Editing a minibinder against peptidyl-tRNA hydrolase, trial by trial

The target is peptidyl-tRNA hydrolase from Asticcacaulis.

Target sequence: MYAVFSPAAVKGMKGNRGKLAAQAGHAYLHAWWDAHARHPELAAAYRKGPRAFKIALMPKDEDGADEAWFDRLLEAYRDRTGVTKVIDAGFTVFEGPTLTCIGIGPISPDDREEVLAGLRPLI

Starting binder: SEFAEEVMAELIDILAFDGFMLLGDEEEVTVDEDMTLDNGKTIHFKLTVTKENGTLTTKATLPALNKEEFDLFFDAFGEFMDDYFEANQ

A model of the two together, with the target as the first chain:
């Protein structure tokens, strides 16, 4: 499973490892949950595998990622696995809800995308 | 329910991977305390993350949660861990 982070949100959470980990937790859990509802064989195979891989990624600066970029990434996977948006209402630097990351659930190894492979590791 | 048990198992595995995000430069993080959810419910939460010979080992223990409590858990967990790190600087 993948959590793809907004660079702006990561910058806003700098020094808050707990909050960052919580956003990843929301992304992974809800993406798996959505996969369980809509792609139960993928969710089950993920749980039965030798290790349930979890990967945290972030777009590179040259990707110019905005909300539309994250929406396109999410839509690219919506029909293949579970997906979720993580919105944090508690960003005090911004007056409203803020996208922190998207979650992409378990995918078949054959469905790997060049886009995910081209993103940078968050850690 | 059987689904709730599967969600709990996935949540435990998620916490194990969150250990990589939490550890920073430390060799070990150990938490064994009560955590209060935003609905006022208190749960006992244990988390151990250790780095040994380049290998991370994570162990997490918490009571069974219901559907409503899964979101409340991660919201509380984020704040709790940040408070823990601030207190142990």
């Amino acid at each position: 499973m993948y959590a793809v982070f907004s660079p702006a949100a990561v910058k806003g959470m700098k020094g808050n490892r707990g909050k960052l980990a919580a956003q990843a937790g929301h992304a992974y859990l809800h993406a798996w949950w959505d996969a369980h509802a809509r792609h139960p064989e993928l969710a089950a195979a993920y749980r039965k595998g030798p290790r349930a891989f979890k990967i945290a990624l972030m777009p590179k600066d040259e990707d110019g990622a905005d909300e539309a970029w994250f929406d396109r990434l999410l839509e690219a996977y919506r029909d293949r696995t579970g997906v979720t948006k993580v919105i944090d209402a508690g960003f005090t630097v911004f007056e409203g809800p803020t996208l922190t990351c998207i979650g992409i659930g378990p995918i078949s190894p054959d469905d790997r995308e060049e886009v995910l492979a081209g993103l940078r590791p968050l850690i | 329910s059987e689904f709730a048990e599967e969600v709990m198992a996935e949540l435990i595995d998620i916490l194990a991977f969150d250990g990589f995000m939490l550890l920073g430069d430390e060799e070990e993080v150990t938490v064994d305390e009560d955590m209060t959810l935003d609905n006022g419910k208190t749960i006992h939460f244990k988390l151990t993350v250790t780095k040994e010979n380049g290998t991370l080992t994570t162990k997490a223990t918490l009571p069974a949660l219901n559907k409503e409590e899964f979101d409340l858990f991660f919201d509380a967990f984020g704040e709790f861990m940040d408070d823990y790190f601030e207190a142990n600087q």

Everything reported here, structures and outcomes alike, is a computed prediction and not a laboratory measurement.

1. Engineered into the working design, the F3R, D13N and K67I mutations were predicted to loosen binding to the target by a wide margin, so the working design stayed as it was. F3 and D13 sit on the binder's first helix, K67 on its second. F3 had lain against the target's W33 and H36, while R3 found no lasting partner. D13 had formed a salt bridge with the target's R47, and N13 only grazed it. I67 kept W33 and added L29. The likeliest cost is the lost charge pairing and aromatic contact, though the trial can't separate them.

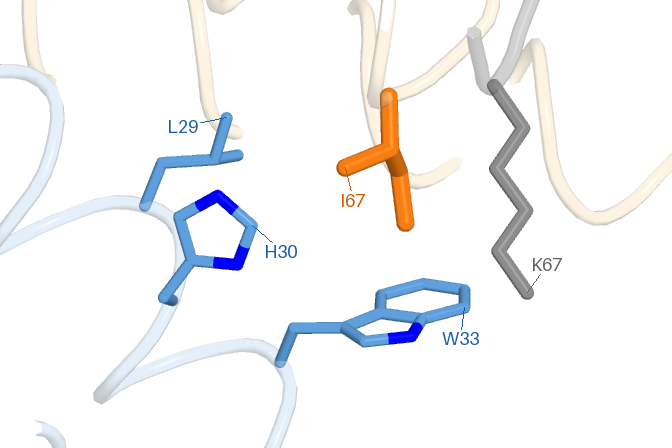
K67I in close-up, with the old side chain in gray, the new one in orange and the target's L29, H30 and W33 in blue. Only one of the repeated predictions is pictured each time, with dashes for its possible hydrogen bonds; the text counts only contacts that most of the models share.

2. Upon F3S, L22I and F70Q, the complex with the target was predicted to form far less readily, and the edits were dropped. In the working design, F3 rested on the target's W33 and H36, and F70 on the second helix covered L29 and W33. L22, on the first helix, touched A21 and hydrogen-bonded to R17 through its own backbone. The model gave no trustworthy placement for the edited binder, so its new contacts can't be read. A plausible reason is that S3 and Q70 gave up nonpolar surface where the target offers tryptophan and leucine.

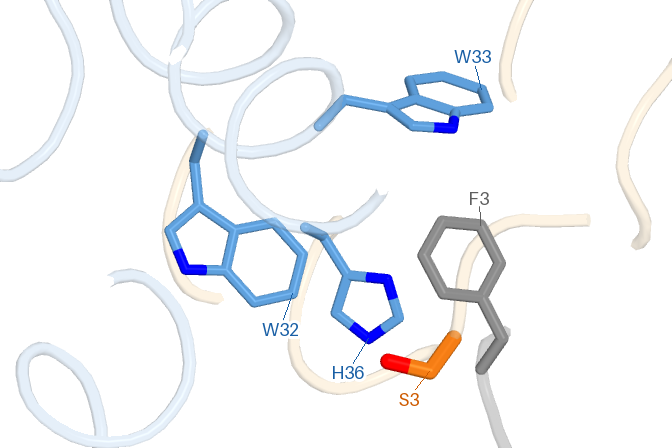
F3S laid onto the earlier design's pose, with the target's W32, W33 and H36.

3. In terms of binding, F20R plus F74L was predicted to be an improvement over the working design, and both edits were carried forward. F20, near the end of the first helix, had only brushed the target's I123, and R20 made no steady contact. F74, on the second helix, had touched G25, H26 and L29. L74 kept G25 and H26 but let go of L29, while the binder's E10 picked up a contact with L29. One inference is that taking a poorly used aromatic off position 20 cost little. The contacts don't show which edit helped.

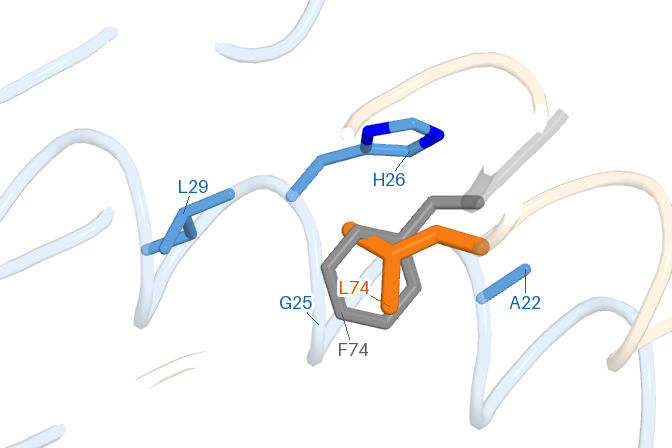
F74L in close-up, with the target's A22, G25, H26 and L29.

4. F3N, E6Q and A9F were evaluated together for their effect on binding to the target, and the predicted call was strongly unfavorable. The working design did not change. All three positions are on the first helix. N3 hydrogen-bonded to the target's H36 but lost W33. Q6 kept W32 and reached R47, but gave up E6's hydrogen bond to H36. F9 lay on R47, which A9 had only skimmed. D13 even gained a salt bridge with K54. The new contacts evidently did not compensate, perhaps because asparagine offers W33 far less nonpolar surface than phenylalanine does.

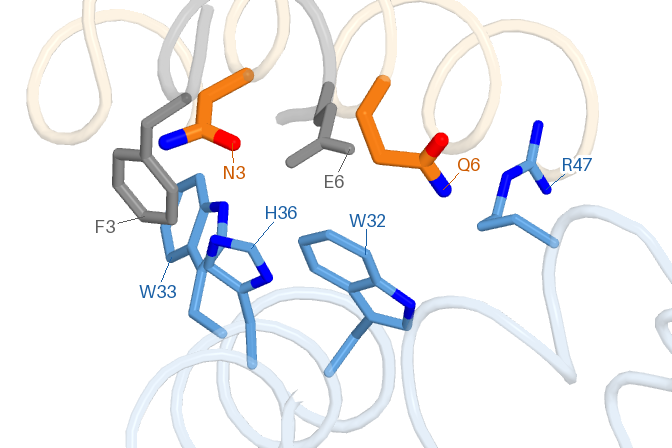
E6Q and F3N in close-up, with the target's W32, W33, H36 and R47.

5. With A9E and L74F, the association of this binder with the target was predicted to deteriorate, though not drastically, and neither edit was kept. E9 on the first helix formed a salt bridge with the target's R47, where A9 had made only slight contact. F74, the original residue at that position, recovered L29 while holding G25 and H26. Against that, E10 lost L29 and M81 lost G18. On paper this looks like a fair exchange, so the contacts don't really explain the decline.

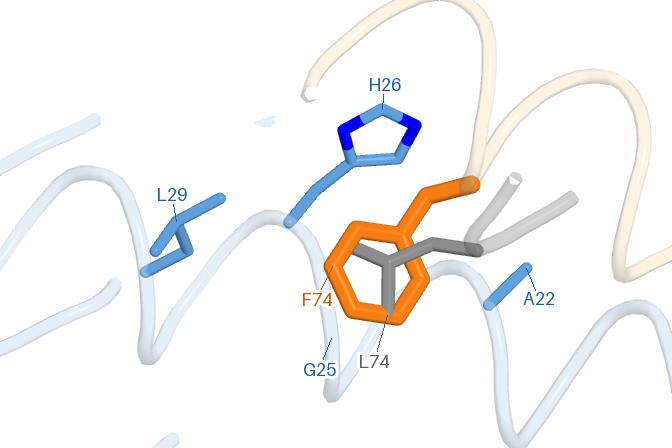
L74F in close-up, with the target's A22, G25, H26 and L29.

6. Engineered into the working design, the D71S and D75Y mutations were predicted to loosen binding to the target severely, and the working design was retained. Both residues are on the second helix, facing the target's histidines. D71 had hydrogen-bonded to H26 and H30, and S71 kept only H30. D75 had hydrogen-bonded to H26. Y75 bonded to H26 through its backbone instead, lay against it, and reached the backbone of I87 with its side chain. A likely reason is the removal of two acidic groups from beside the histidines, but the edits were not tested apart.

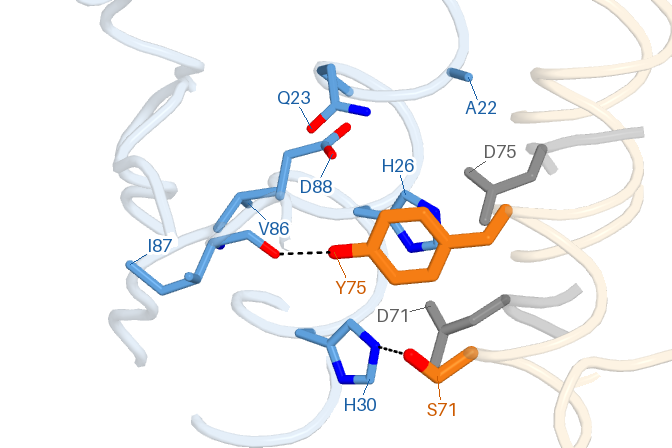
D75Y and D71S in close-up, with the target's A22, Q23, H26, H30, V86, I87 and D88.

7. Upon F17H, L74V and D82E, the complex with the target was predicted to form far less readily, so none of the three was adopted. H17 on the first helix still touched the target's K54, as F17 had. V74 on the second helix held H26 but swapped G25 for A22. The clearest loss was at position 82, near the far end of the second helix. D82 had hydrogen-bonded to the backbone of R17, G18 and K19, and E82 merely skirted that stretch. Glutamate has the same charge but a longer side chain, which may fit poorly there.

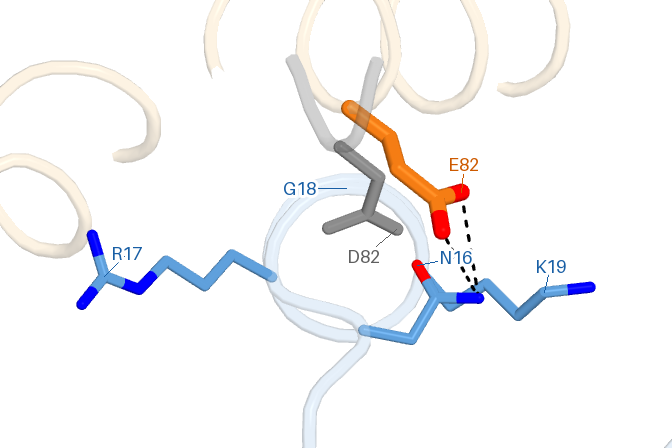
D82E in close-up, with the target's N16, R17, G18 and K19.

8. In terms of binding, F3L plus E10Q was predicted to be a step backward from the working design, which therefore stood. L3 stayed on the target's H36 but traded W33 for W32. E10, also on the first helix, had formed salt bridges with R47 and K54. Q10 kept a hydrogen bond to K54 and touched W32 and Y46. The binder's D13 gained a salt bridge with K54, which may have softened the loss. The probable cause is charge: glutamine is neutral and can't form a salt bridge with either basic residue.

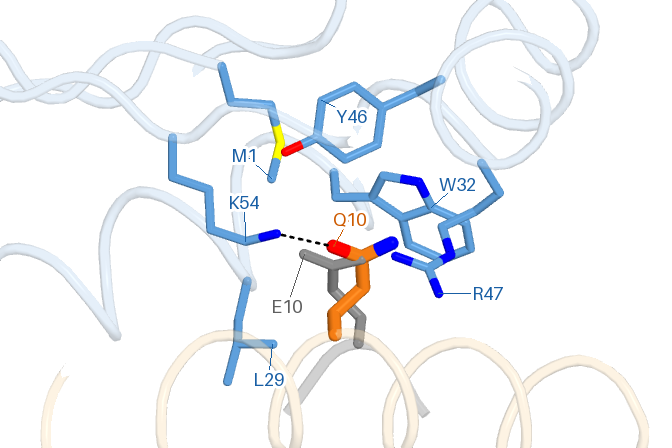
E10Q in close-up, with the target's M1, L29, W32, Y46, R47 and K54.

9. F3L and D71E were evaluated for their effect on binding to the target, and the predicted call was heavily unfavorable, leaving the working design in place. L3 held the target's W33 but not H36. On the second helix, D71 had hydrogen-bonded to both H26 and H30. E71 kept the bond to H30 and only leaned against H26 and L29. Since the negative charge was preserved, the longer side chain is a reasonable suspect, with F3L a possible contributor.

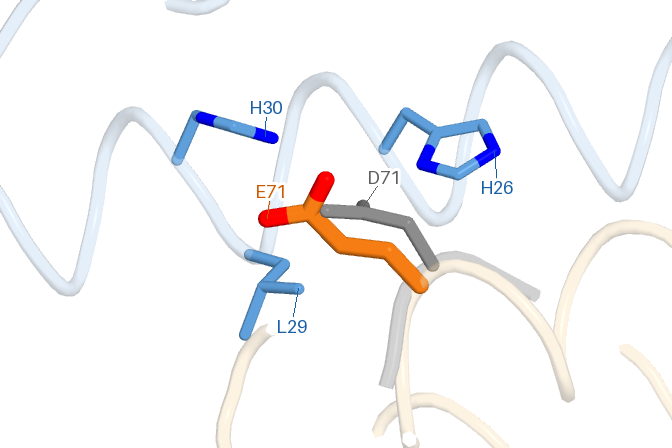
D71E in close-up, with the target's H26, L29 and H30.

10. With A9K, L11F and K67R, the association of this binder with the target was predicted to hold at about the same level. That was no gain, so the edits were not carried forward. K9 skimmed the target's R47 much as A9 had. F11, also on the first helix, made firm contact with L29, which L11 had barely reached. R67 on the second helix stayed on W33, as K67 had. E6 lost its hydrogen bond to H36 without a visible penalty. Arginine and lysine are both long and positively charged, which probably explains why position 67 tolerated the swap.

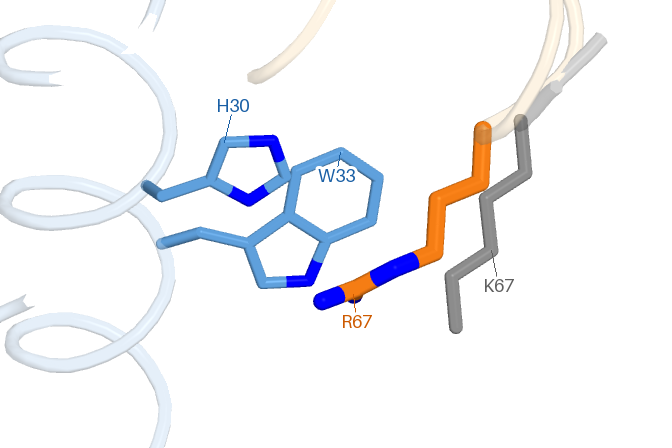
K67R in close-up, with the target's H30 and W33.

11. Engineered into the working design, the E10D and D71L mutations were predicted to loosen binding to the target by a wide margin, and both were discarded. D10 kept a salt bridge with the target's K54 but lost the one with R47, along with contact to L29 and W32. L71 lay against H26, H30 and W33 and bonded to H26 through its backbone, but D71's side-chain hydrogen bonds to the two histidines were gone. Leucine's side chain can't hydrogen-bond, and aspartate is shorter than glutamate. Either change could plausibly have done the damage.

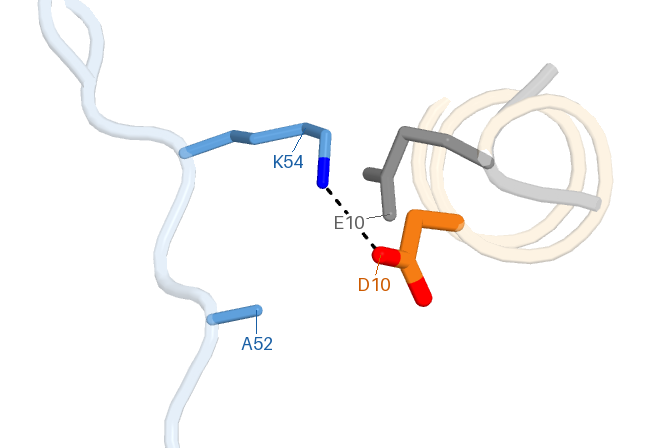
E10D in close-up, the old binder laid onto the new pose, with the target's A52 and K54.

12. Upon F3S and L74S, the complex with the target was predicted to form far less readily, and the working design was left alone. F3 had covered the target's W33 and H36 from the first helix, and L74 had touched G25 and H26 from the second. The predicted placement of the edited binder was too uncertain to say what either serine did. Both edits replaced a nonpolar side chain with a small polar one, and that shared loss is the likely problem.

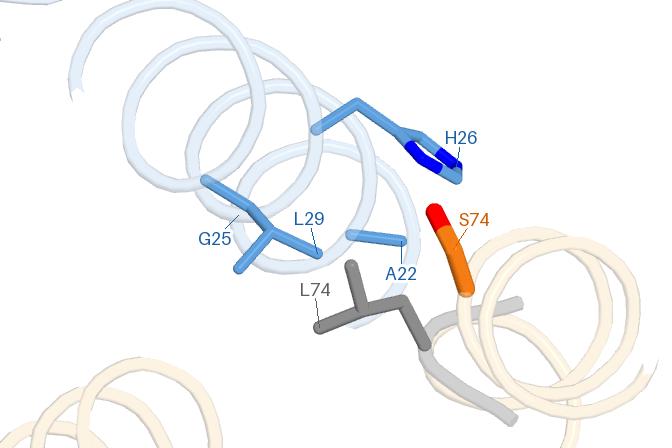
L74S laid onto the earlier design's pose, with the target's A22, G25, H26 and L29.

13. In terms of binding, A9G, F17K and D18L together were predicted to be an improvement over the working design, and all three were carried forward. All are on the first helix. G9 still only skimmed the target's R47. K17 kept F17's contact with K54, added Y28, and hydrogen-bonded to the backbone of K54. D18 had touched A21, and L18 spread over A21, A24 and G25. Leucine probably suits that small, nonpolar patch better than a charged aspartate. E6 lost its hydrogen bond to H36 and F70 lost W33, so not every change was a gain. The three edits can't be ranked.

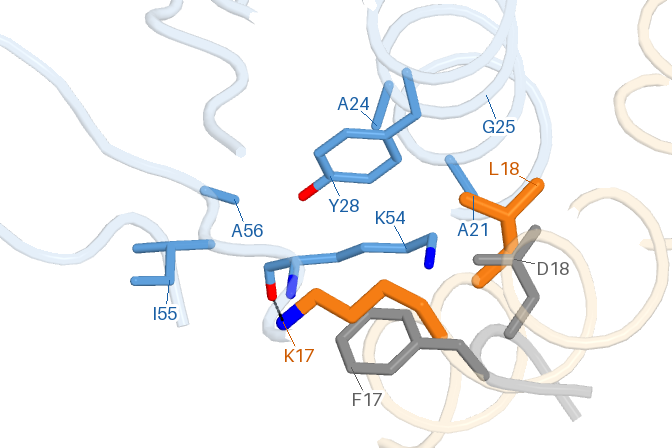
F17K and D18L in close-up, with the target's A21, A24, G25, Y28, K54, I55 and A56.

14. E6Y and D82A were evaluated for their effect on binding to the target, and the predicted call was strongly unfavorable, so the working design was unchanged. Y6 on the first helix sat firmly against the target's W32, A44 and R47, which E6 had only grazed, and hydrogen-bonded to the backbone of A44. A82 touched K19 and bonded to N16 through its own backbone, but D82's hydrogen bonds to the backbone of R17, G18 and K19 were lost. Alanine's side chain can't replace them, which is the likelier reason.

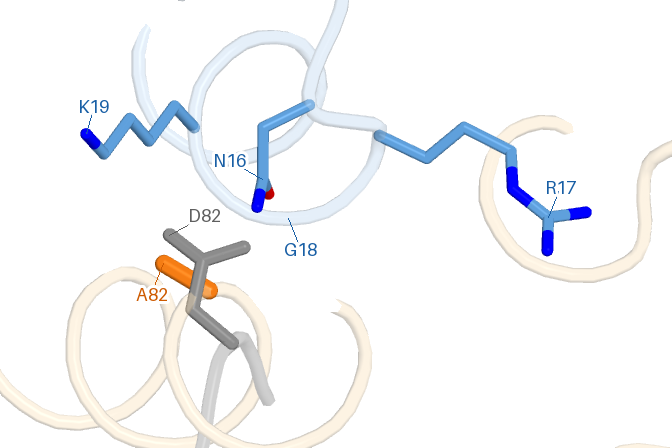
D82A in close-up, with the target's N16, R17, G18 and K19.

15. With K17F, T58I and L74D, the association of this binder with the target was predicted to deteriorate badly, and the edits were rejected. F17 still touched the target's Y28 and K54 but lost K17's hydrogen bond to the K54 backbone. Position 58, on a strand, had no steady target contact before or after. D74 exchanged L74's contacts with G25 and H26 for hydrogen bonds to H30 and, through its backbone, H26. The neighboring D71 lost its hold on H26. A charged group in place of leucine may have disturbed this spot, though K17F could also have contributed.

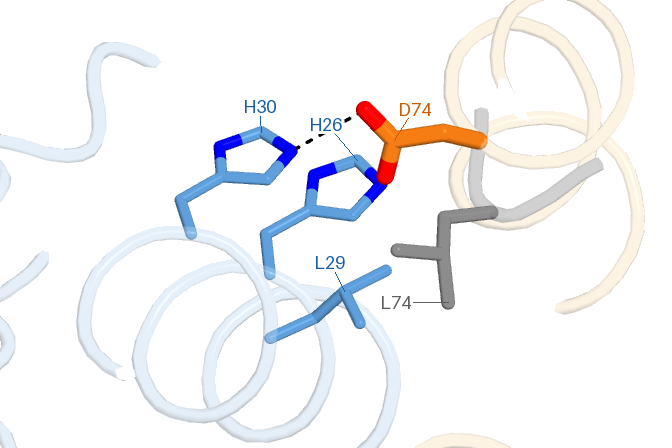
L74D in close-up, the old binder laid onto the new pose, with the target's H26, L29 and H30.

16. Engineered into the working design, the D71T and L74Q mutations were predicted to loosen binding to the target drastically, and neither was kept. T71 lost D71's hydrogen bonds to the target's H26 and H30 and only brushed W33. Q74 moved off G25 and H26 to L29, H30 and W33, and hydrogen-bonded to both the side chain and the backbone of H30. Q74's new bonds evidently did not make up for what was lost. The missing acid at position 71 is a plausible cause.

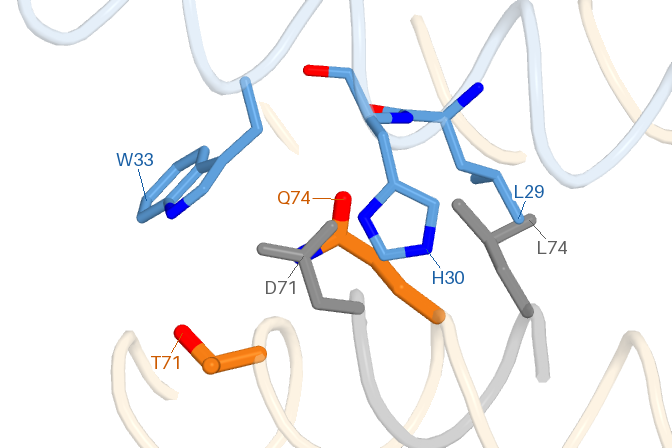
L74Q and D71T in close-up, the old binder laid onto the new pose, with the target's L29, H30 and W33.

17. Upon L18M and L23Y, the complex with the target was predicted to form far less readily, and the working design stayed put. M18 on the first helix held the target's A21 and picked up A22, but lost A24 and G25. L23, in the loop just after that helix, had skimmed R17, while Y23 made no steady contact. Nearby, E26 lost its salt bridge with R17. That lost charge pairing may be part of the reason, but the contacts don't fully account for so large a drop.

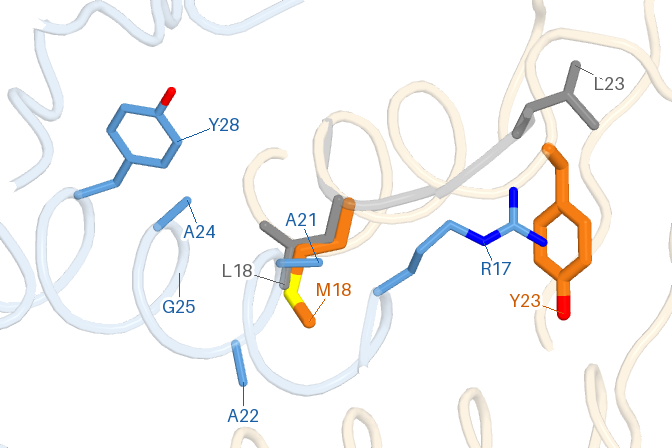
L18M and L23Y in close-up, with the target's R17, A21, A22, A24, G25 and Y28.

18. In terms of binding, E6L, E10R and L74F were together predicted to be a long step backward from the working design, and none was adopted. E10 had formed salt bridges with the target's R47 and K54, E6 had grazed W32, A44 and R47, and L74 had touched G25 and H26. No reliable pose emerged for the edited binder. R10 would place a positive charge near two others, and that repulsion is the most likely trouble.

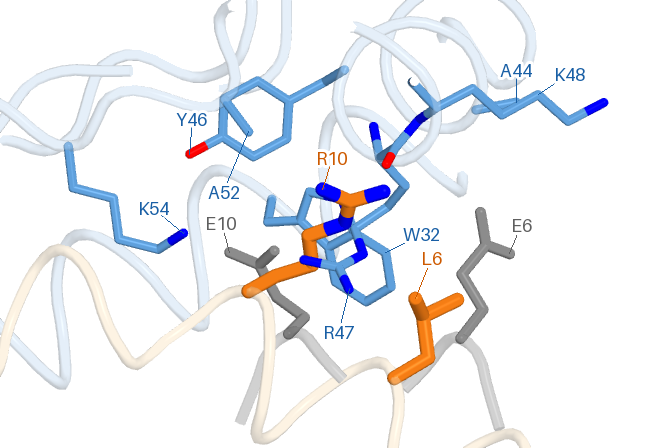
E10R and E6L laid onto the earlier design's pose, with the target's W32, A44, Y46, R47, K48, A52 and K54.

The best design overall was the one from trial 13, which carries F20R, F74L, A9G, F17K and D18L and was predicted to bind far better than the start.

Final binder: SEFAEEVMGELIDILAKLGRMLLGDEEEVTVDEDMTLDNGKTIHFKLTVTKENGTLTTKATLPALNKEEFDLFLDAFGEFMDDYFEANQ

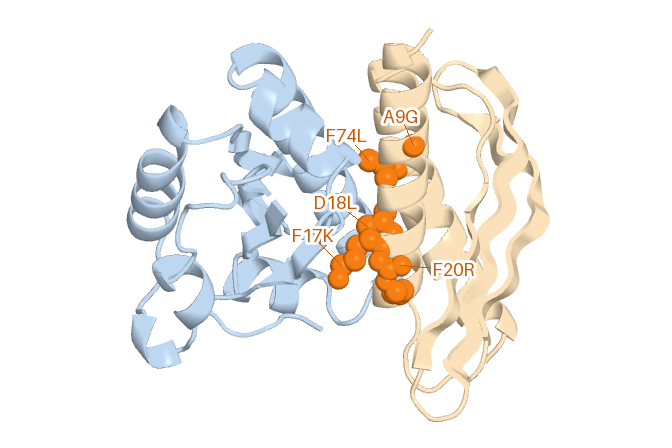
The whole final complex, with the target in pale blue, the binder in pale orange and the side chains that differ from the start as orange spheres.

What this target wants from a binder, as far as the predictions go, is acids in a few exact places with nonpolar contacts between them. On the second helix, they favor aspartate at 71, beside the target's H26 and H30, and at 82, against the backbone of R17, G18 and K19. Every replacement tried at either position, glutamate included, came with a large predicted loss. On the first helix, they favor glutamate at 10, where it pairs with R47 and K54. Shortening it, neutralizing it or reversing its charge all accompanied losses.

Among the nonpolar positions, phenylalanine at 3 is the safest choice near W33 and H36, since polar, charged and leucine versions all fell behind. Leucine looks best at 74, against G25 and H26, and at 18, over A21, A24 and G25. Lysine is favored at 17, and a long basic residue at 67 seems sufficient. Position 9 accepted glycine or lysine, but phenylalanine and glutamate there appeared in losing trials.

Nearly all of these edits were tested in company, so each preference is a leaning and not a proof. The predictions also advise against judging an edit by its new contacts alone: several losing trials gained hydrogen bonds or salt bridges while giving up contacts the working design already had.